User: One tyrosine stands out on this target: it lies on a helix, with a broad aromatic ring and a polar hydroxyl, in the middle of the site a small designed protein is meant to cover. The target is an Activator of Hsp90 ATPase 1 family protein from Flavobacteriaceae.
Target sequence: MIPIVVKIETNASKEKIWQAITEVNQMTKWFFEKIPDFEAKVGFETSFNVKSTTRDFYHQWKVKEVMLYERISYAWNYKDIIGESLSVFEIEDVDGKSILTISCFGLESLPKNIPEFTRESCLGGWNYFANRLKEYLEK
Starting binder sequence: NPDEGRLKHSDLTDEMFMALMRFPKLWAAFNRAAANPDNPDLVLIAIDATRAHLREHPDEKPETRALLRRVLAILERGYRKATQ

This is the structural model for those sequences.
């Protein structure tokens, strides 16, 4: 019901942040290393596996909205696992700094018996990736 | 280099991150420590939680335990830096 929301603040420009979150050669440095391709284009689909010690998480993404330098969202589900979430990245200028907000909707649609899908684990995951993105941008 | 050894989120490999996601309390402690790498008390909380987990679950899958020991080593290095 309530989305996961994490924010980072950075001196990086909106254009630099946009490139980091939409260019696959950058995404693999702060996000999932196995992302095979990405285009910020409505309807673009990609998939890749992330293997844990207990199971495969075969990610399937479909881009839903694109507003250049401002907003991108994509649907996020897993092969052979019920449910789907929506990830939304939003970039704005506030008081001379760039703010990136990441929101994850629909986590409640995923199976409750998979520990990686608990709200606590997913909040940790988004905080982790958001901070890796901040570290990447501030190199 | 004054930043050498300082705890960072990017110190984890994807495998270590995936292992932590299965344990929300350890995951939260790691993330809080990495967000506050100069605060030795927060790093120590993450160390203690990870050590306790390993003691309390001796029969856990060896691959998982090995990844958590690598997380522990990262935290211990970060703690030493935070107390300099």
């Amino acid at each position: 019901m309530i989305p996961i929301v994490v924010k980072i603040e950075t001196n990086a420009s909106k254009e630099k942040i946009w490139q980091a979150i939409t260019e696959v050669n950058q995404m693999t440095k702060w996000f999932f290393e196995k992302i095979p391709d990405f285009e910020a284009k409505v309807g673009f689909e990609t998939s890749f596996n992330v293997k844990s010690t207990t199971r495969d998480f075969y990610h399937q993404w479909k881009v839903k909205e694109v507003m250049l330098y401002e907003r991108i969202s994509y649907a996020w589900n897993y092969k052979d696992i019920i449910g789907e979430s929506l990830s939304v990245f939003e970039i704005e200028d506030v008081d001379g700094k760039s703010i990136l907000t990441i929101s994850c909707f629909g986590l409640e649609s995923l199976p409750k018996n998979i520990p990686e899908f608990t709200r606590e684990s997913c909040l940790g995951g988004w905080n982790y990736f958001a901070n890796r993105l901040k570290e990447y941008l501030e190199k | 280099n004054p930043d050498e050894g300082r705890l960072k989120h990017s110190d984890l490999t994807d495998e270590m991150f995936m292992a932590l996601m299965r344990f929300p309390k350890l995951w939260a402690a790691f993330n809080r420590a990495a967000a506050n790498p100069d605060n030795p008390d927060l790093v120590l909380i993450a160390i203690d939680a990870t050590r306790a987990h390993l003691r309390e679950h001796p029969d856990e899958k060896p691959e998982t335990r090995a990844l958590l020991r690598r997380v522990l080593a990262i935290l211990e290095r970060g703690y030493r830096k935070a107390t300099q």
What does the binder do around that tyrosine?

Model: It is the target's Y128, and the binder's H9, L12, F17 and W27 all pack against it. Nearby, the binder's M18 sits on the target's V50, S52 and F57, while its M21 covers E116 and S121. The polar contacts include the binder's S10 with the target's E135, and the side chain of its N31 with the backbone of G124. All of this, structures and outcomes alike, is computed from predicted models and judged at the interface, not measured, so whether any version really binds is unknown. The starting design is the first parent, and a substitution stays only if it gives a new best.

User: Start at the edge, on the binder's helix 4. What does E63->V do, trading a charged side chain for a small greasy one?

Model: With E63->V, predicted binding is essentially unchanged, and the parent stays. E63 packs on the target's T53, a loop residue, and V63 does the same. The charge probably matters little here, since the contact it makes is simple packing that valine can also supply.

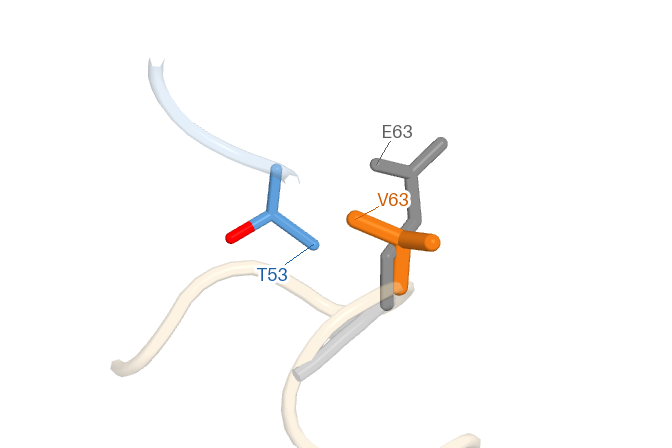
Close-up of E63->V, with the old side chain in gray, the new one in orange and the target's T53 in blue. Throughout, dashed lines are the polar contacts of just the one model drawn; some don't hold up in repeat predictions, and the text doesn't count them.

User: Next, P24->R, at the binder's helix 2. The target has an acidic residue, E120, close by. Does a positive charge pay off?

Model: The P24->R design is far less likely to bind, by the model, so it is dropped. P24 only packs on the target's E120; R24 packs there too and adds a salt bridge. Elsewhere, though, the binder's N31 loses its hydrogen bond to the backbone of the target's G124. That loss may outweigh the new charge pairing.

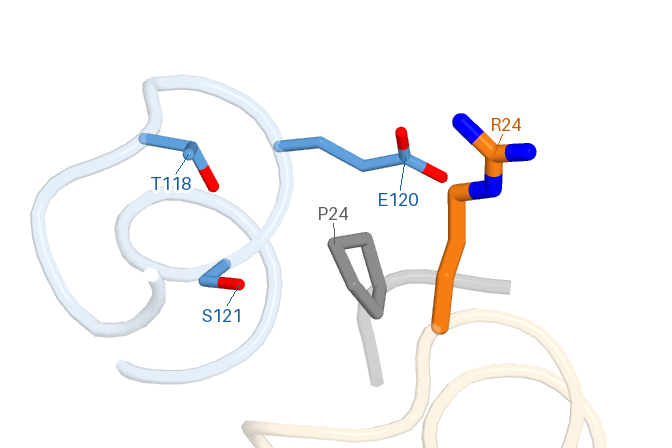
Close-up of P24->R beside the target's T118, E120 and S121.

User: Now the loop before helix 1. What about H9->L, which swaps a polar aromatic ring for a greasy, non-aromatic side chain?

Model: Predicted binding is reduced by H9->L, and H9 remains. The histidine packs on the target's Y128 and N131, and hydrogen-bonds to E135 through both its backbone and its side chain. L9 still packs on Y128 and N131, and reaches R132, but both bonds to E135 vanish, as do those from the neighboring S10. Losing this polar anchoring is a plausible cause.

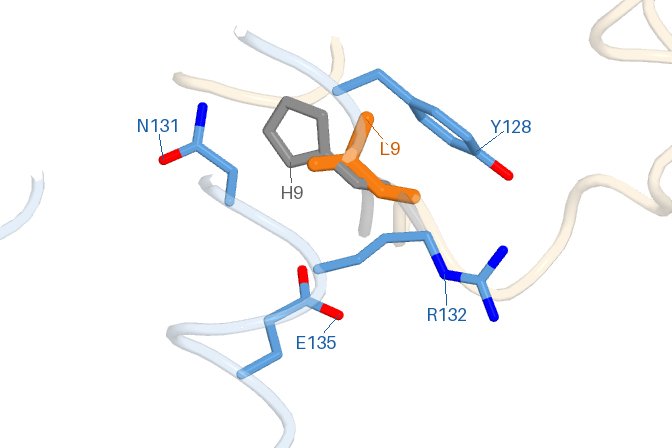
Close-up of H9->L with the target's Y128, N131, R132 and E135.

User: And at the same position, H9->F? That keeps a ring but gives up the polar side chain.

Model: H9->F is more likely to bind, by the model, and becomes the new parent. F9 packs on the target's Y128, N131 and E135. It loses the side-chain hydrogen bond to E135 but keeps the backbone one, which leucine did not. An aromatic ring probably suits the surface beside Y128, provided the loop stays anchored. The binder's D14 also gains a backbone hydrogen bond to the target's E33.

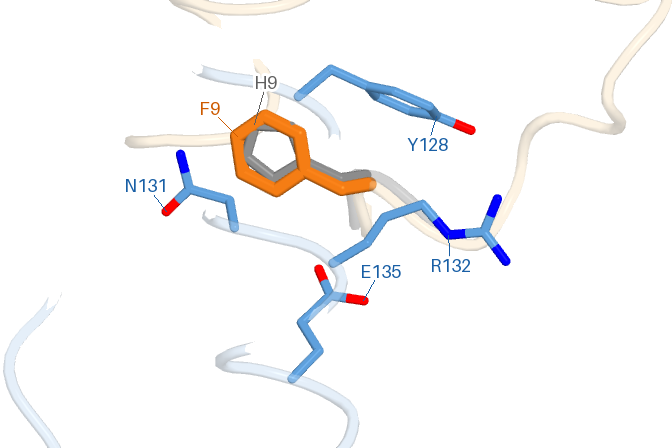
Close-up of H9->F with the target's Y128, N131, R132 and E135.

User: With F9 in place, go back to helix 4. What does T64->V do, removing a hydroxyl but keeping much the same shape?

Model: Predicted binding holds level with T64->V, so the parent does not change. T64 hydrogen-bonds to the target's T53, whereas V64 packs on that same residue. Packing by a side chain of similar size may make up for the lost bond. D14's backbone hydrogen bond to the target's E33 also disappears, without a visible penalty.

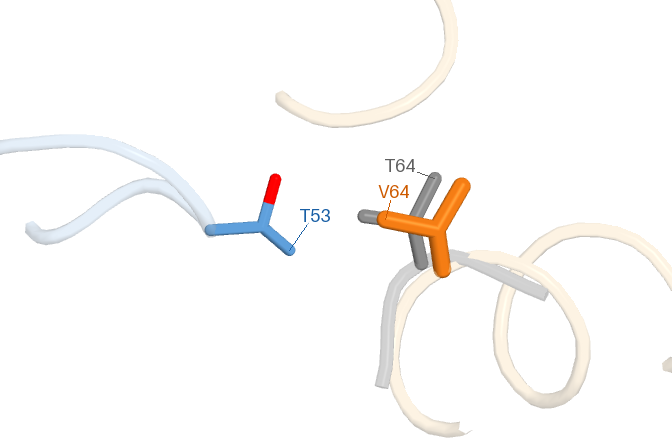
Close-up of T64->V beside the target's T53.

User: Then N31->H, on the binder's helix 2. Histidine is also polar, only larger and ringed. Is that close enough?

Model: N31->H leaves predicted binding much reduced, and N31 is retained. The asparagine side chain hydrogen-bonds to the backbone of the target's G124. H31 packs on the target's N127 instead, and the whole binder shifts in the model. F9 loses its packing on Y128, though D14 picks up a salt bridge with the target's R132. The bulkier ring probably cannot replace asparagine's small, polar contact.

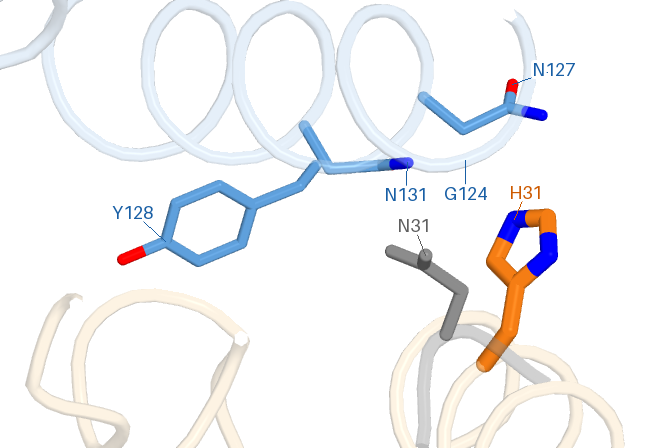
Close-up of N31->H with the target's G124, N127, Y128 and N131.

User: D14, on helix 1, faces the target's E33, another acid. Does D14->N help by removing the negative charge?

Model: No real change: the D14->N design is about as likely to bind, by the model, as the parent, which stays. D14 packs on E33 and hydrogen-bonds to it through both backbone and side chain, despite the like charges. N14 relieves that clash of charge and keeps the packing and the side-chain bond to E33's backbone, but loses the bond from its own backbone. Gain and loss may roughly cancel.

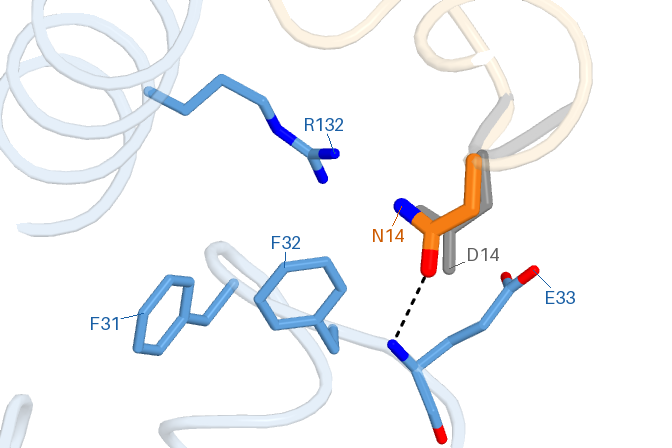
Close-up of D14->N with the target's F31, F32, E33 and R132.

User: Return to position 24 with something smaller. What happens with P24->A?

Model: P24->A makes next to no difference to predicted binding, and the proline is kept. P24 touches the target's T118, E120 and S121 only lightly, and A24 makes similarly light contact with E120 and S121. With so little side-chain contact either way, a neutral result is unsurprising. N31 keeps its bond to G124 here, unlike in the arginine version.

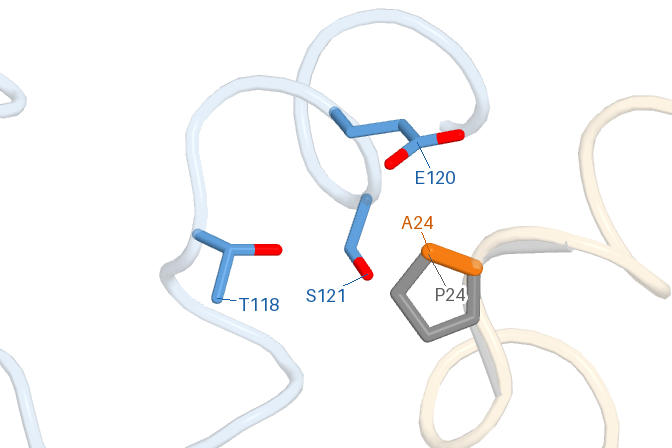
Close-up of P24->A beside the target's T118, E120 and S121.

User: What about D14->M, which replaces the acid with a long, greasy side chain?

Model: Predicted binding is reduced with D14->M, and D14 stays. M14 gives up the contacts with E33 and packs on the target's F32 and F129. That looks like a greasy match, yet F17 loses its packing on F32, and N31 loses its hydrogen bond to G124's backbone. The polar bonds lost, at position 14 and at N31, probably cost more than the new packing brings.

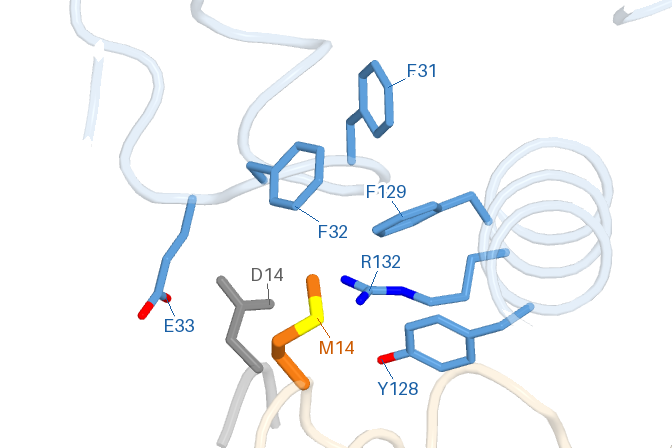
Close-up of D14->M with the target's F31, F32, E33, Y128, F129 and R132.

User: R22 sits near the end of helix 1. Does R22->L, with no charge at all, matter?

Model: With R22->L, predicted binding is unchanged to within a small margin, and the parent carries on. R22 packs on the target's T54 and E116; L22 packs on both and also on P115. The contact there seems to rest more on side-chain bulk than on charge, at least in this parent.

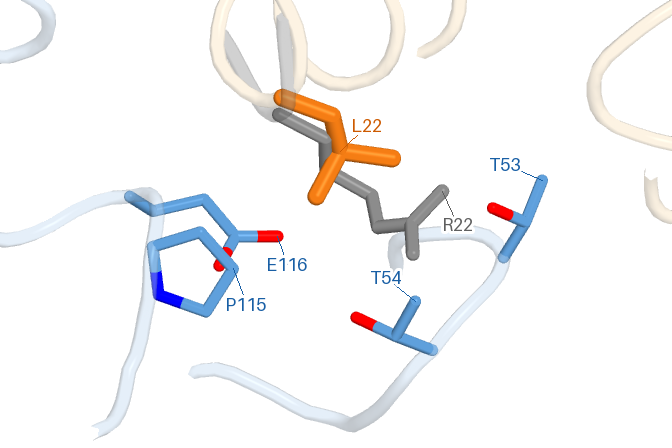
Close-up of R22->L with the target's T53, T54, P115 and E116.

User: F17 looks central on helix 1. What does F17->A do, cutting the ring away?

Model: Surprisingly little: F17->A is about as likely to bind, by the model, and F17 stays. The phenylalanine packs on the target's F32, Y128 and F129, while A17 keeps only Y128. M21 also loses its packing on E116 and S121. So much lost contact would suggest a penalty, and the contacts do not explain why none appears.

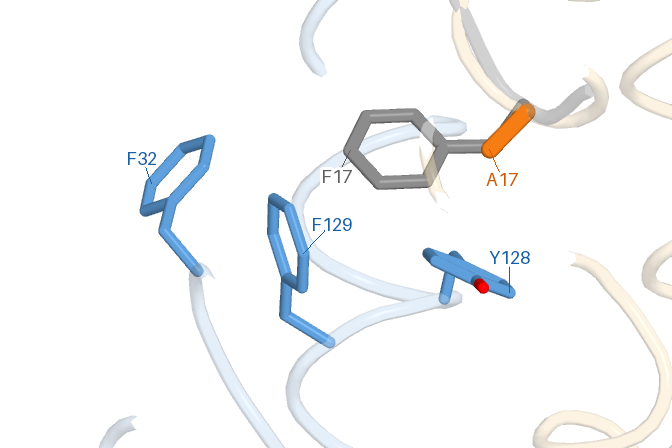
Close-up of F17->A with the target's F32, Y128 and F129.

User: Now M21->E, one turn further along the same helix. The target's E116 is nearby.

Model: This one is far less likely to bind, by the model, so M21 is kept. The methionine packs on the target's E116 and S121, and its backbone hydrogen-bonds to S121. E21 retains only the backbone bond. A negative charge placed near the target's own E116 is probably unfavorable, and the greasy packing is gone as well.

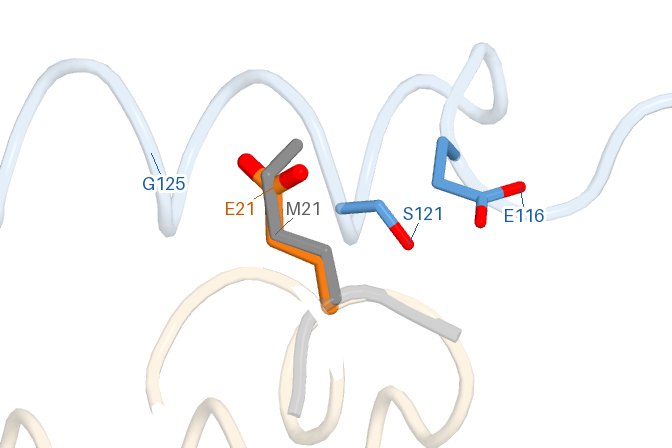
Close-up of M21->E with the target's E116, S121 and G125.

User: Try position 22 again, with a polar but uncharged side chain: R22->Q?

Model: Again predicted binding barely moves, and R22 remains in the parent. Q22 trades the packing on the target's T54 and E116 for a hydrogen bond to T53. Together with the leucine round, this suggests the position tolerates quite different side chains, perhaps because several kinds of contact are available there.

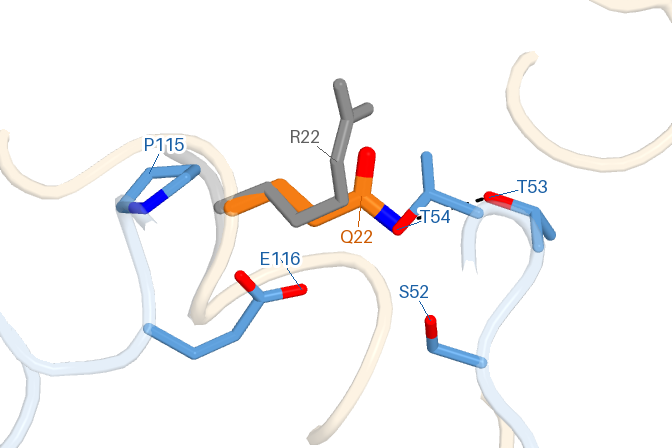
Close-up of R22->Q with the target's S52, T53, T54, P115 and E116.

User: Back to helix 2. N31->Q keeps the same amide group on a longer side chain. Does the extra length matter?

Model: It does: N31->Q leaves predicted binding much reduced, and the parent is unaltered. Q31 packs on the target's G124 but no longer hydrogen-bonds to its backbone. The binder's W27 loses its contacts with S121 too. Having the right chemical group is apparently not enough; the extra length probably misplaces it.

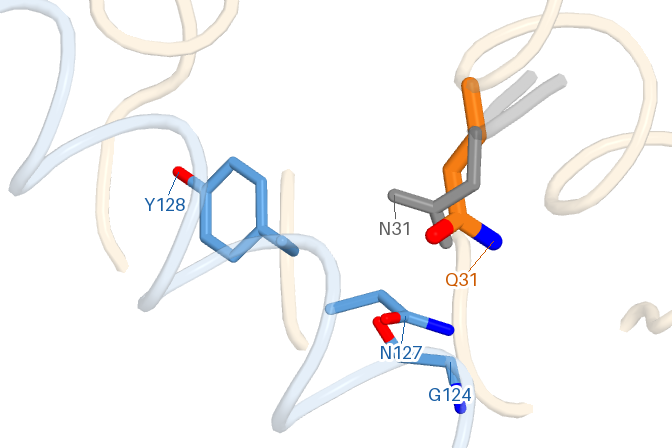
Close-up of N31->Q with the target's G124, N127 and Y128.

User: Then go shorter. How does N31->S fare?

Model: N31->S is also far less likely to bind, by the model, and asparagine stays. S31 has no steady contact with the target, so the bond to G124's backbone is lost once more. D14 gains a salt bridge with the target's R132, but that does not rescue the design. Serine is probably too short to reach.

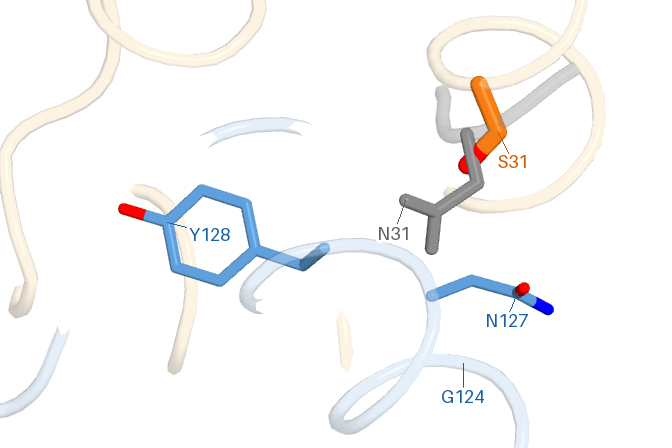
Close-up of N31->S with the target's G124, N127 and Y128.

User: F17 tolerated a much smaller side chain. What about a larger one, F17->W?

Model: F17->W gives no clear shift in predicted binding, so F17 is carried on. W17 packs on the same three target residues, F32, Y128 and F129. Both side chains are large and aromatic, which likely explains the similar result.

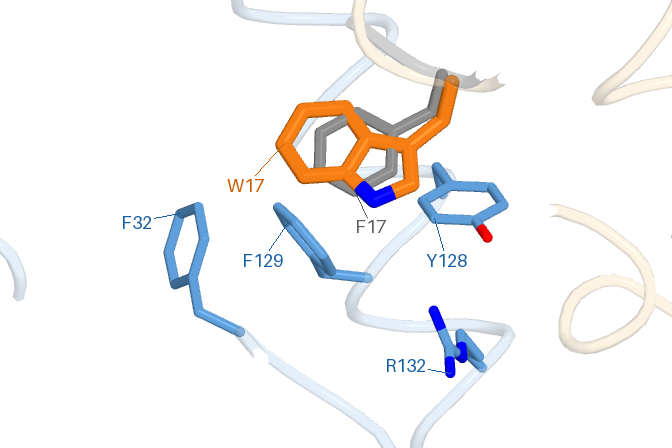
Close-up of F17->W with the target's F32, Y128, F129 and R132.

User: The other big ring is W27, on helix 2. What does W27->L do, giving a smaller, non-aromatic side chain?

Model: Predicted binding is improved by W27->L, which joins F9 in the new parent. On contacts alone this is puzzling. W27 packs on the target's S121, G124, G125 and Y128 and hydrogen-bonds to S121's backbone; L27 packs only on G124. Meanwhile the binder's F30 gains packing on Y128, and F17 on G125. The smaller side chain may leave room for these neighbors, but that is a tentative reading.

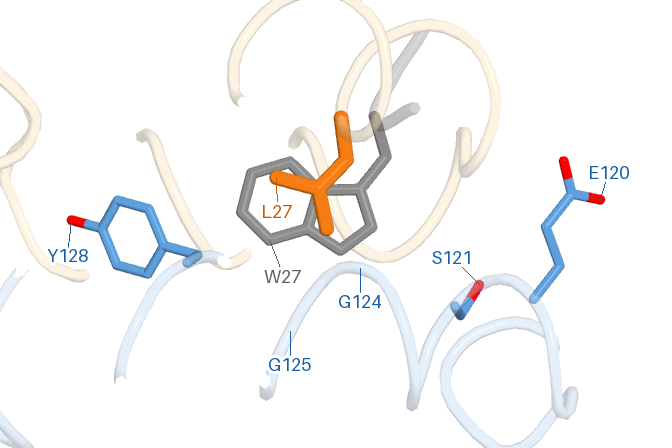
Close-up of W27->L with the target's E120, S121, G124, G125 and Y128.

User: With L27 in place, what about M21->L, one greasy side chain for another?

Model: M21->L is no more and no less likely to bind, by the model, to any meaningful degree, so M21 stays. L21 keeps the packing on the target's E116 and S121 and the backbone hydrogen bond to S121. Two uncharged, greasy side chains of similar size appear interchangeable here.

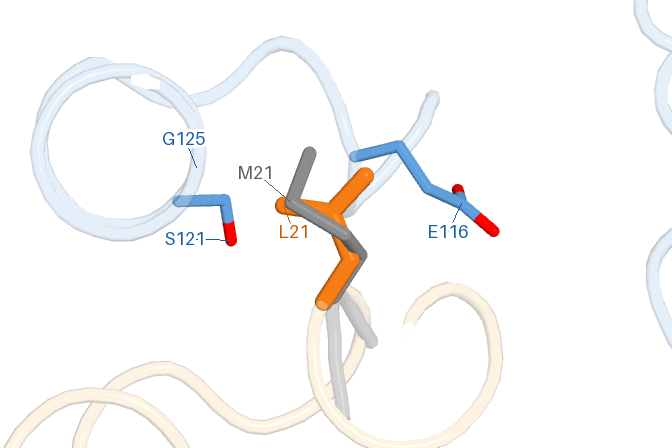
Close-up of M21->L with the target's E116, S121 and G125.

User: And F9->H, which restores the starting histidine beside L27?

Model: Predicted binding is practically the same after F9->H, and F9 is kept. Both side chains pack on the target's Y128, N131 and R132, and both keep the backbone hydrogen bond to E135. H9 adds packing and a side-chain bond to E135. D14 loses its backbone bond to E33 but gains a salt bridge with R132. Phenylalanine's predicted advantage, seen beside W27, is not evident beside L27; either ring probably serves.

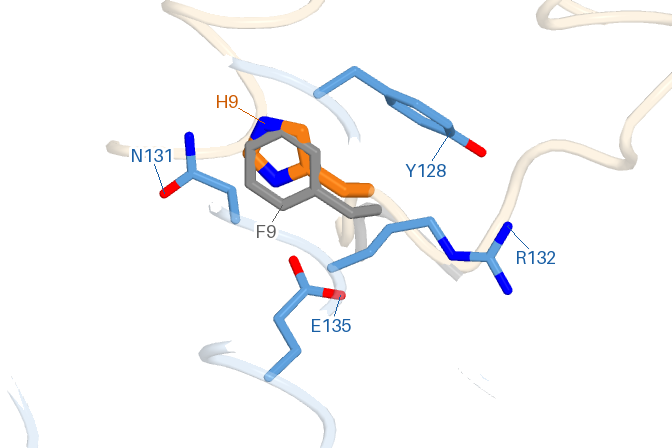
Close-up of F9->H with the target's Y128, N131, R132 and E135.

User: So which design ends up best, and what does this target want from a binder?

Model: The best is the starting design with H9->F + W27->L, and its predicted binding is far better than the start's.
Final binder sequence: NPDEGRLKFSDLTDEMFMALMRFPKLLAAFNRAAANPDNPDLVLIAIDATRAHLREHPDEKPETRALLRRVLAILERGYRKATQ

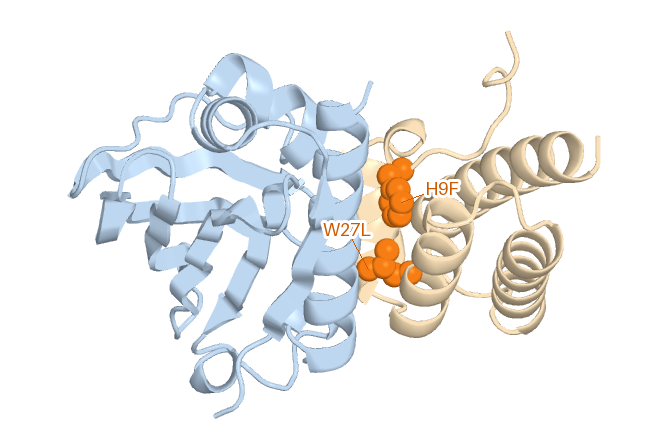
The whole final complex, with the target in pale blue, the binder in pale orange, and the side chains that differ from the start as orange spheres.

User: And the lessons, position by position?

Model: The predictions favor asparagine at position 31 most firmly. Histidine, glutamine and serine all lose its side-chain bond to the backbone of the target's G124, and all are predicted to fare much worse. Position 21 wants a greasy side chain against the target's E116 and S121: methionine and leucine do equally well in the model, while glutamate does badly.

At position 9, beside the target's Y128, a ring that keeps the backbone bond to E135 is preferred. Phenylalanine or histidine can serve, depending on position 27, but leucine is predicted to be worse. At position 27, leucine is predicted to beat tryptophan, so more contact is not always better. Position 14 suits aspartate or asparagine, which can bond to E33's backbone, rather than methionine.

Elsewhere the model allows freedom. Positions 17, 22, 63 and 64 accept every substitution tried, even where contacts are lost. Position 24 takes proline or alanine, but arginine is predicted to be poor despite its salt bridge with E120. What to avoid, then, is an acid next to E116, a new charge that comes at the expense of N31's bond to G124, and the assumption that a bigger side chain must improve predicted binding.